The target, an exonuclease domain-containing protein from Mycobacteriaceae: MSAVVFLDTETDSEGCGKQAWEIAMIRRDSHGGQREITIFVDIDDLNIETANPRSLHISGFYTRHPHFGAALHPGQYHVREAVAAQLVHEWTAEAAVYGIHIGFDTDCLERMLEDHGLRPAWFYEPQDVVDLANSFLLRQGHMPAHDVEQASAQCGVPVPGADRHTALGDARWAQRWFDQVCLPVGPVT

The starting binder, a 63-residue minibinder: MSALQKKLKKLEKIIAEFKAWMDEVMNSDDDSAETQEEEKELKGVYIELNKEKIRLQEMIAAE

Predicted complex (target, then binder):
């Protein structure tokens, strides 16, 4: 089985042209070893003036971004966007990518990679763990809830507490969801 | 302009935009517990942003 990456971002808006300000990746090799990274994109590379303040507030930007004095912990890096793009490229190399509503994240990350002369290095189309969970519940004869937190509870997966709406907290949530539903990963074209 | 002065200028713009949004929330007629809790959170964030502004101003003055 190839490597897998659980990925989440926090962005400055929800619309077209959204930009990730926090990126987290959990890379698991085929034998169960894993490593984690959290990336804060330097504010000089972010277009904050077009950002949505409510989106930034919900994601904790004003309290957790190093620009505002927040400390970096082990495994957290404050870098220019060019370096963030290189890290995303390296950490997703030849891996299957999973996340909660992962298309939202890969939309902005693919643009970021392209802006810095890179192409996605991951295998297959990224897969949404919510879709995997819905299939799991339907096979058991249960109707999946529309709300992701309720669907998580239906699968027996703990919803994040204080780390909800952090990139790493939500990436760990996606990992717990994947491990609970244990769906096979294969080539998608 | 110094690196600290550029950082301060960007922070001042961010604070102004946050303040405008916070004022819109504070001016609503919604007195629900959820709205009151949001207002408390926004006030807390505003205070911390201004503490960071003051810290940067003190660093610039010490140069």
């Amino acid at each position: 089985m190839s490597a897998v990456v659980f990925l989440d971002t926090e962005t400055d808006s929800e619309g077209c042209g959204k930009q990730a300000w926090e990126i987290a990746m959990i890379r698991r090799d085929s034998h169960g070893g894993q490593r984690e990274i959290t990336i804060f994109v330097d504010i000089d590379d972010l277009n904050i003036e077009t950002a949505n303040p409510r989106s930034l507030h919900i994601s904790g930007f004003y309290t957790r971004h190093p620009h505002f004095g927040a400390a970096l912990h082990p495994g957290q890096y404050h870098v220019r966007e060019a370096v963030a793009a290189q890290l995303v490229h390296e950490w997703t190399a030849e891996a299957a990518v999973y996340g909660i509503h992962i298309g939202f994240d890969t939309d902005c990350l693919e643009r970021m990679l392209e802006d810095h002369g890179l192409r996605p290095a991951w295998f297959y189309e990224p897969q949404d763990v919510v879709d995997l969970a819905n299939s799991f519940l339907l096979r058991q004869g249960h109707m999946p809830a529309h709300d992701v937190e309720q669907a998580s509870a239906q699968c027996g997966v703990p919803v994040p507490g204080a780390d909800r709406h952090t990139a790493l907290g939500d990436a760990r949530w996606a990992q717990r969801w994947f491990d609970q539903v244990c769906l096979p990963v294969g080539p998608v074209t | 302009m110094s690196a600290l002065q550029k950082k301060l200028k960007k922070l001042e713009k961010i604070i102004a935009e946050f303040k405008a949004w916070m004022d819109e929330v504070m001016n609503s007629d919604d007195d629900s517990a959820e709205t009151q809790e949001e207002e408390k959170e926004l006030k807390g964030v505003y205070i911390e942003l201004n503490k960071e502004k003051i810290r940067l101003q003190e660093m610039i003055a010490a140069e």

The site runs from Asp42 to Phe68 of the target, across helices and loops. It has an acidic stretch (Asp42, Asp44 and Glu49, interspersed with Ile43, Leu46 and Ile48), a patch formed by Pro53, Arg54 and His57, and an aromatic group that includes Tyr62, His67 and Phe68. The binder meets it with two helices.

All structures and outcomes here are computed, so statements about binding describe a predicted interface with no experiment behind it. Each design is made from the best one so far, the incumbent, and compared with it.

## Design 1: Lys10 and Trp21

When lysine 10 to isoleucine and tryptophan 21 to aspartate are introduced into the starting binder, predicted binding declines sharply. Both sit in helix 1, where Lys10 lies against target Ile43 and pairs with Asp44, and Trp21 covers target Pro53, Arg54 and His57. The variant cannot be placed reliably, and the loss cannot be divided between the edits.

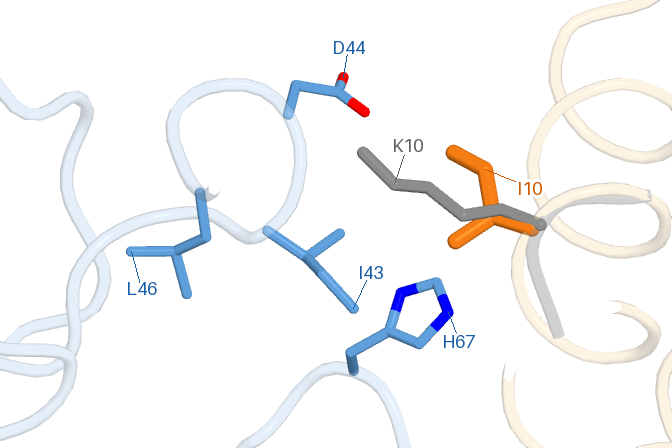
Lysine 10 to isoleucine, overlaid on the earlier pose, with the old side chain gray, the new one orange and target Ile43, Asp44, Leu46 and His67 blue. Each close-up shows one of several predicted models, with close polar atoms joined by dashes; a bond that most other predictions lack is treated as absent in the text.

## Design 2: Lys10

The predicted consequence of lysine 10 to histidine is greatly weakened binding. Again no dependable bound arrangement emerges. Histidine is shorter than lysine and mostly neutral, so it probably cannot supply the reach and positive charge that suit the target's surface around Asp44.

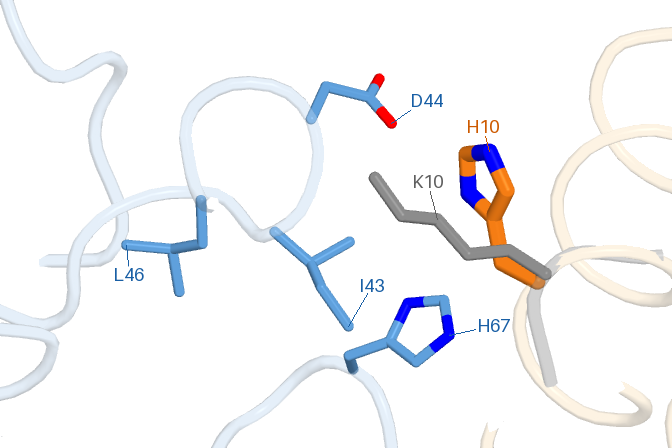
Lysine 10 to histidine, overlaid on the earlier pose, with target Ile43, Asp44, Leu46 and His67.

## Design 3: Glu39

For glutamate 39 to alanine, computed affinity shows no real departure from the incumbent. Neither side chain at this helix 2 position keeps up a contact with the target, which likely explains the tolerance. The starting binder remains the incumbent.

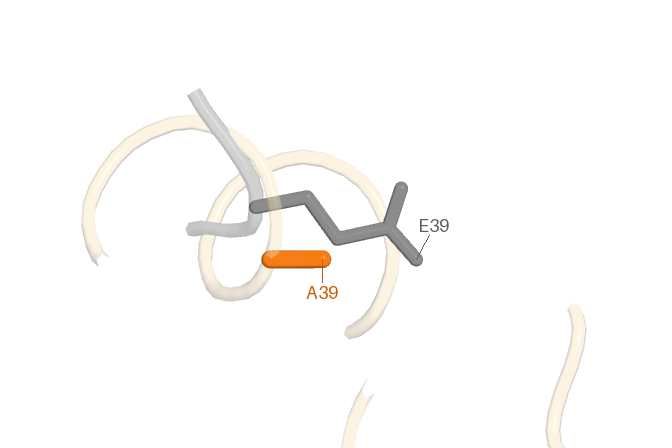
Glutamate 39 to alanine, with no target residue near enough to draw.

## Design 4: Lys7

Introduced into the incumbent, lysine 7 to arginine produces essentially no net change in modelled binding. The arginine, in helix 1, keeps lysine's contact with target His67 and adds a hydrogen bond to its backbone. However, binder Lys10 loses its salt bridge to target Asp44, and binder Lys13 stops resting on target Glu49. These changes may cancel, and the edit is not kept.

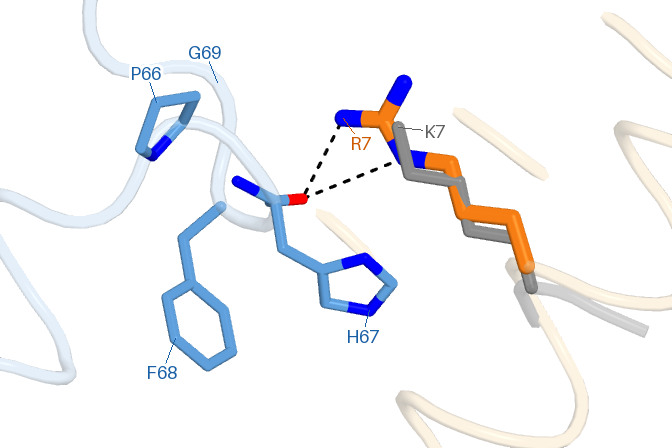
Lysine 7 to arginine beside target Pro66, His67, Phe68 and Gly69.

## Design 5: Trp21

Predicted affinity after tryptophan 21 to asparagine stands far below that of the incumbent. Tryptophan's broad ring spans target Pro53, Arg54 and His57, whereas the variant has no convincing placement. A small polar amide presumably cannot cover that patch.

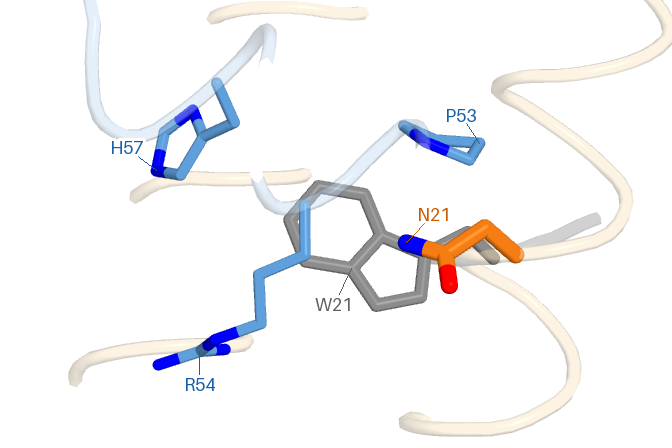
Tryptophan 21 to asparagine with target Pro53, Arg54 and His57.

## Design 6: Glu52

When glutamate 52 to valine is introduced, predicted binding improves greatly. Both residues lie against target Phe68 from helix 2, so the contacts alone do not explain the gain. A plausible reason is that valine offers the ring a hydrophobic partner and avoids the cost of partly burying a carboxylate. This design becomes the incumbent.

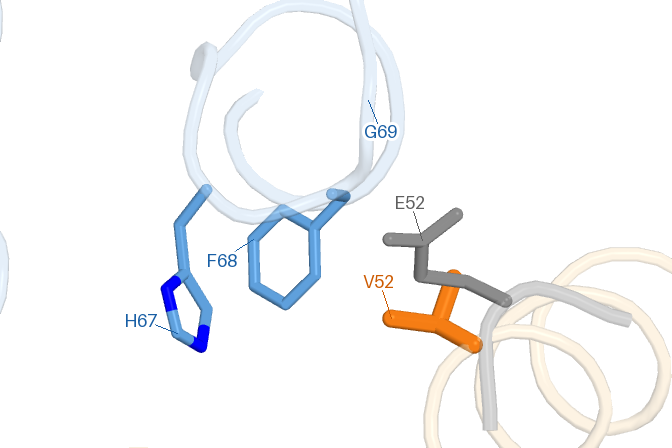
Glutamate 52 to valine with target His67, Phe68 and Gly69.

## Design 7: Lys13 and Glu17

The expected consequence of lysine 13 to leucine with glutamate 17 to lysine is strengthened binding. In helix 1, position 13 trades a salt bridge to target Glu49 for packing against Ile48 and Glu49. Binder Glu17 only grazes the target, while Lys17 lies along those same two residues and hydrogen bonds to the Glu49 backbone. Closer packing and one less acid near Glu49 may both help, though neither edit is isolated. Both are carried forward.

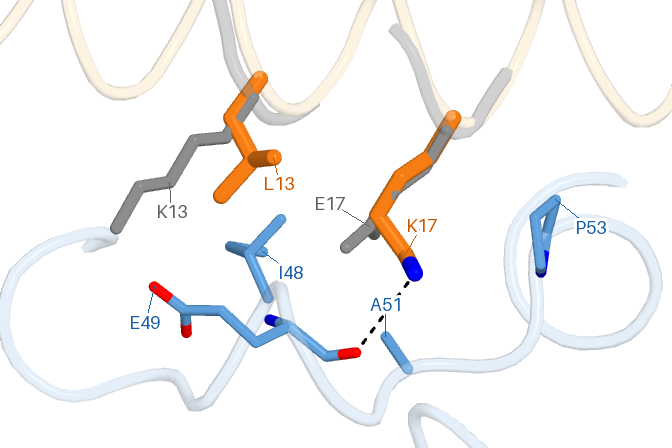
Lysine 13 to leucine and glutamate 17 to lysine with target Ile48, Glu49, Ala51 and Pro53.

## Design 8: Lys10 and Leu11

For lysine 10 to arginine with leucine 11 to phenylalanine, computed affinity declines from the incumbent. Binder Arg10 stops packing against target Ile43, but gains a hydrogen bond to its backbone and a salt bridge to Glu49. Binder Phe11 keeps leucine's contact with target Phe68 and also reaches His67. These mostly added contacts do not account for the decline, although either larger side chain might fit awkwardly. Neither is kept.

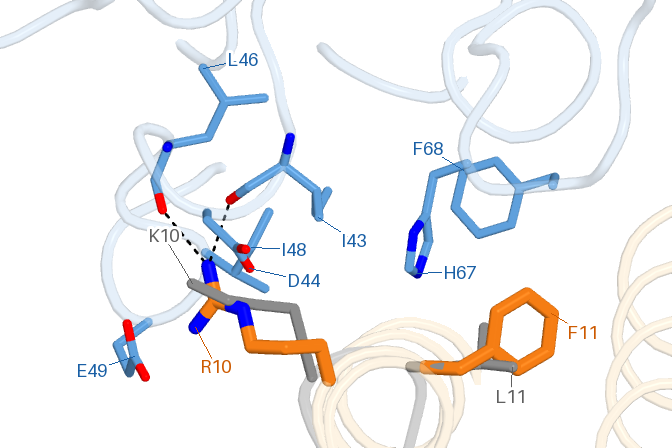
Lysine 10 to arginine and leucine 11 to phenylalanine with target Ile43, Asp44, Leu46, Ile48, Glu49, His67 and Phe68.

## Design 9: Val52

Introduced into the incumbent, valine 52 to glutamate produces a large loss in predicted binding. The contact with target Phe68 persists, as it does in design 6. Seeing the same preference in a second background supports the idea that this ring favors a nonpolar neighbor. Valine stays.

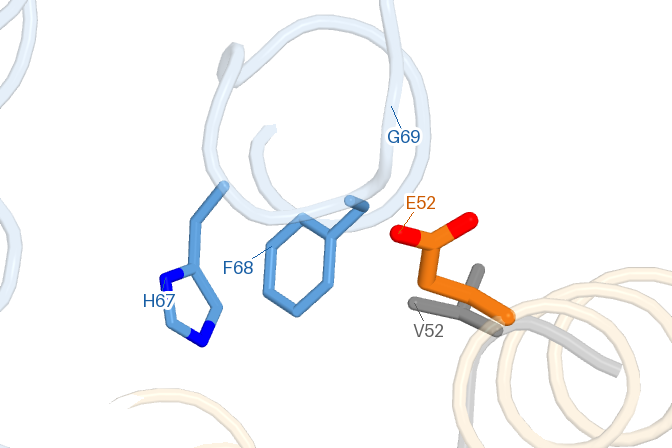
Valine 52 to glutamate with target His67, Phe68 and Gly69.

## Design 10: Lys17

Modelled affinity after lysine 17 to methionine stands about level with that of the incumbent. Methionine still lies along target Ile48 and Glu49 but lacks the backbone hydrogen bond, and binder Lys10 loses touch with target Ile48. This suggests that packing by a long side chain matters more at 17 than charge or that bond. Lysine is retained.

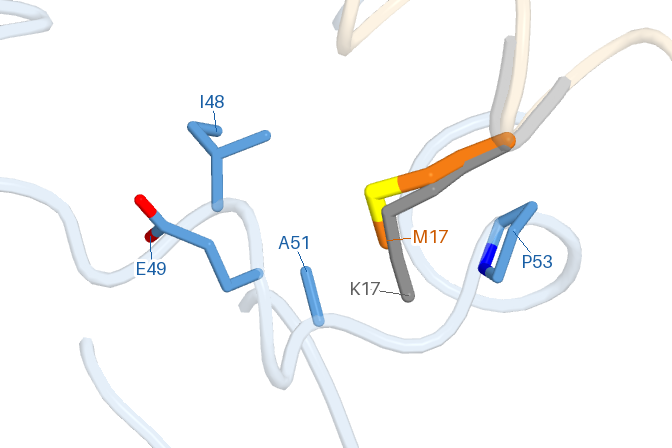
Lysine 17 to methionine with target Ile48, Glu49, Ala51 and Pro53.

## Design 11: Lys7 and Trp21

When lysine 7 to leucine and tryptophan 21 to leucine are introduced, predicted binding declines steeply. In the incumbent, Lys7 forms salt bridges with target Asp42 and Asp44 and rests on His67, whereas Leu7 hardly reaches the surface. Binder Leu21 holds target Pro53 and Arg54 but misses His57, and binder Lys17 stops packing against target Glu49. Lost charge pairing and reduced coverage could both contribute, and both edits are dropped.

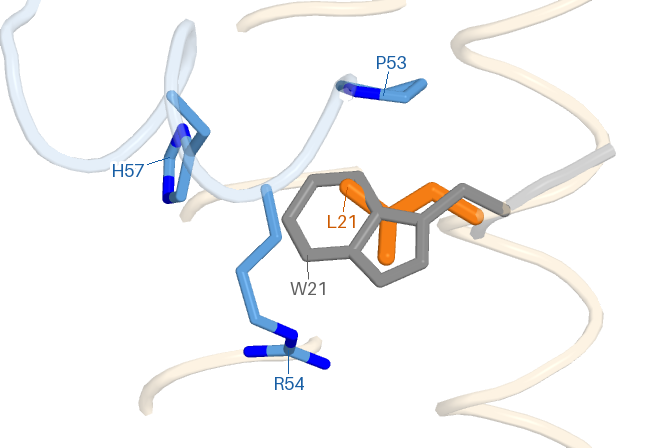
Tryptophan 21 to leucine with target Pro53, Arg54 and His57.

## Design 12: Phe18

The computed consequence of phenylalanine 18 to histidine is much weaker binding. Phe18, in binder helix 1, sits against target Tyr62, and the histidine variant cannot be positioned with confidence. A ring alone seems insufficient here, probably because the spot needs a larger, more hydrophobic one.

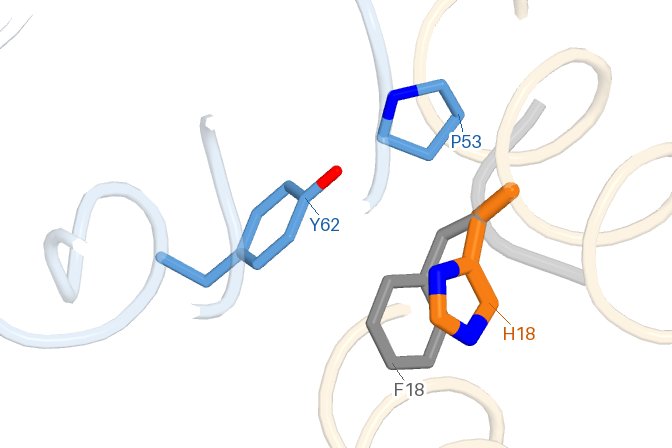
Phenylalanine 18 to histidine with target Pro53 and Tyr62.

## Design 13: Leu11 and Glu38

For leucine 11 to phenylalanine with glutamate 38 to aspartate, expected affinity falls below the incumbent's. Binder Phe11 again touches target His67 and Phe68. In helix 2, the shorter Asp38 loses the salt bridge to target Arg54, and binder Lys17 also loses its packing against target Glu49. The missing bridge is a plausible cause, but Phe11 now appears in two poorer designs and is tested alone in neither. The incumbent is unchanged.

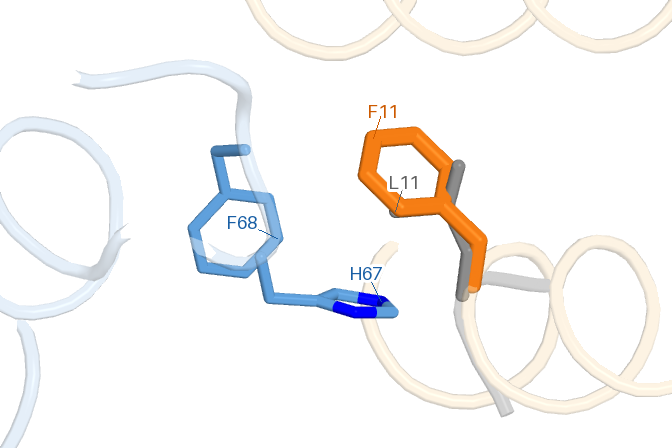
Leucine 11 to phenylalanine with target His67 and Phe68.

## Design 14: Leu49

Introduced into the incumbent, leucine 49 to glutamine produces a loss in modelled binding. Binder Leu49, in helix 2, nestles against target Tyr62 and Phe68, while glutamine only brushes them. Its polar amide likely prefers water to those rings, and leucine stays.

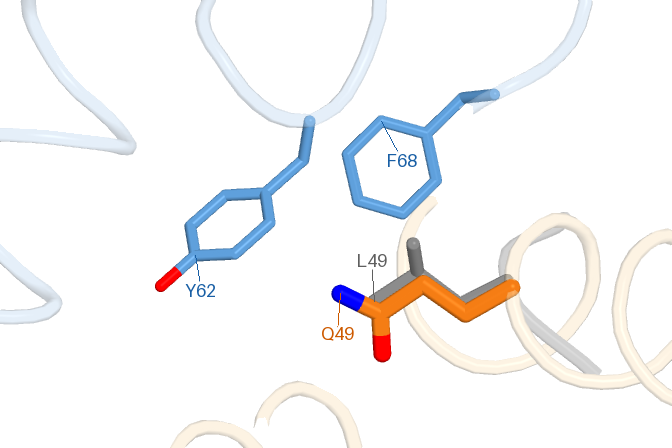
Leucine 49 to glutamine with target Tyr62 and Phe68.

## Design 15: Leu11

Predicted affinity after leucine 11 to histidine stands above that of the incumbent. Histidine preserves the contact with target Phe68 and adds both packing and a hydrogen bond with His67. Phenylalanine reaches the same residues but cannot form that bond, which may be what distinguishes histidine. Nearby, binder Lys7 shifts its packing from target His67 to Ile43, which binder Ile14 no longer touches. The edit is carried forward.

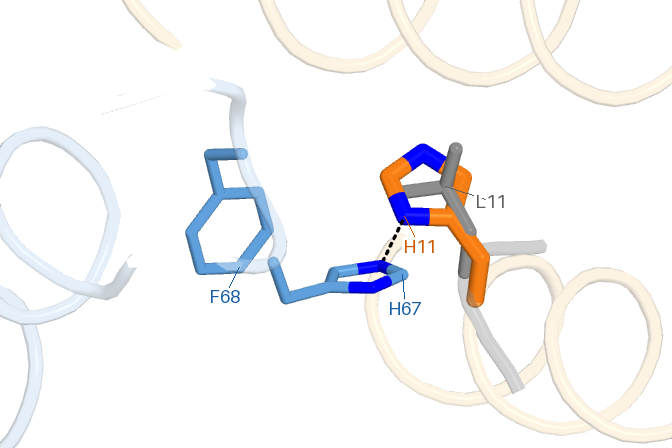
Leucine 11 to histidine with target His67 and Phe68.

## Design 16: Lys10 and Arg55

When lysine 10 to phenylalanine and arginine 55 to asparagine are introduced, computed binding declines. Binder Lys10 hydrogen bonds to the backbone of target Ile43 and Leu46 and lies against Ile43 and Ile48, whereas phenylalanine only leans on Asp44. Binder Lys7 also loses target Ile43, and position 55 in helix 2 gives up a faint contact with target Phe68. The larger contact change is at 10, but the edits are not separated. Neither is kept.

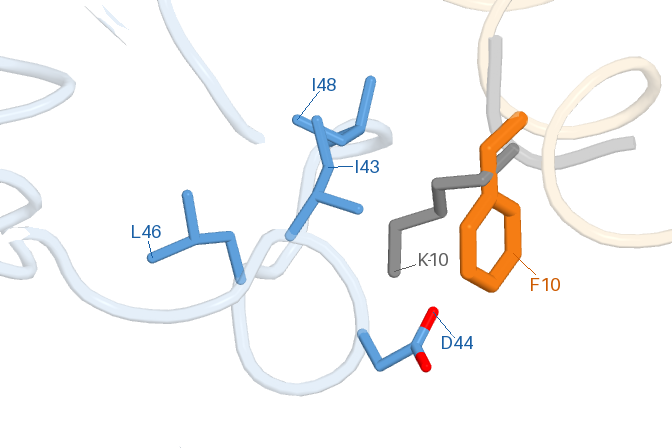
Lysine 10 to phenylalanine with target Ile43, Asp44, Leu46 and Ile48.

## Design 17: Phe18 and Leu56

The predicted consequence of phenylalanine 18 to valine with leucine 56 to serine is severely weakened binding. Binder Val18 still meets target Tyr62, while position 56 in helix 2 loses a marginal contact with target His67. Binder Lys17 gains a hydrogen bond to the backbone of target Ala51, but binder Lys17, Leu42 and Val52 lose their packing against target Glu49, His57 and Phe68, respectively. Such scattered changes suggest that one or both smaller side chains alter how the helices sit. Both edits are dropped.

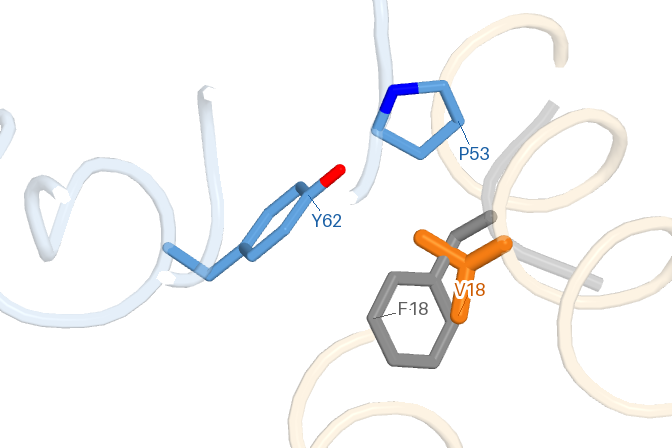
Phenylalanine 18 to valine with target Pro53 and Tyr62.

## The resulting binder

The best overall is design 15: MSALQKKLKKHELIIAKFKAWMDEVMNSDDDSAETQEEEKELKGVYIELNKVKIRLQEMIAAE

It carries leucine 11 to histidine, lysine 13 to leucine, glutamate 17 to lysine and glutamate 52 to valine. Its interface is modelled with confidence, and its predicted binding is far better than that of the starting binder.

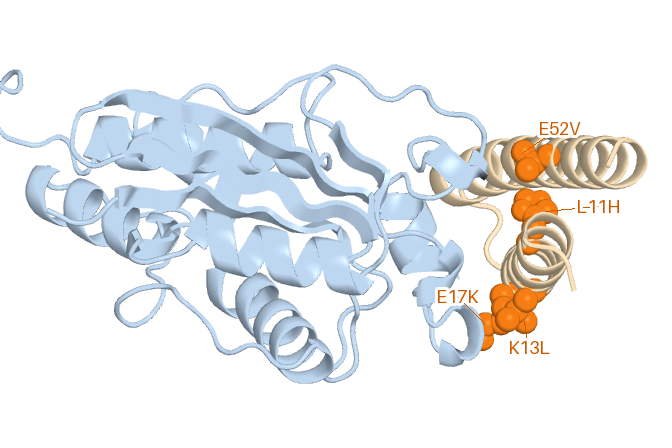
The whole final complex, with the target pale blue, the binder pale orange and the side chains that differ from the start as orange spheres.

Against this target, the predictions favor a hydrophobic face over target Tyr62 and Phe68, built from binder Ile14, Phe18, Val45, Leu49 and Val52. They also favor a broad aromatic side chain at binder position 21, where tryptophan spans target Pro53, Arg54 and His57.

Around that core, they favor binder lysines at 7 and 10 facing the target's acidic stretch and its backbone, and histidine at 11 bonding to target His67. Binder Leu13 and a long side chain at 17, either lysine or methionine, cover target Ile48 and Glu49. Glutamate at 38 reaches target Arg54 where aspartate does not. Arginine at 7 and alanine at 39 are tolerated.

The predictions argue most clearly against glutamate at 52, polar replacements at 18, 21 and 49, and histidine at 10. Every other replacement of binder Lys10 also appears in a poorer design, as do leucine at 7 or 21, phenylalanine at 11 and valine at 18, although that evidence comes only from paired edits.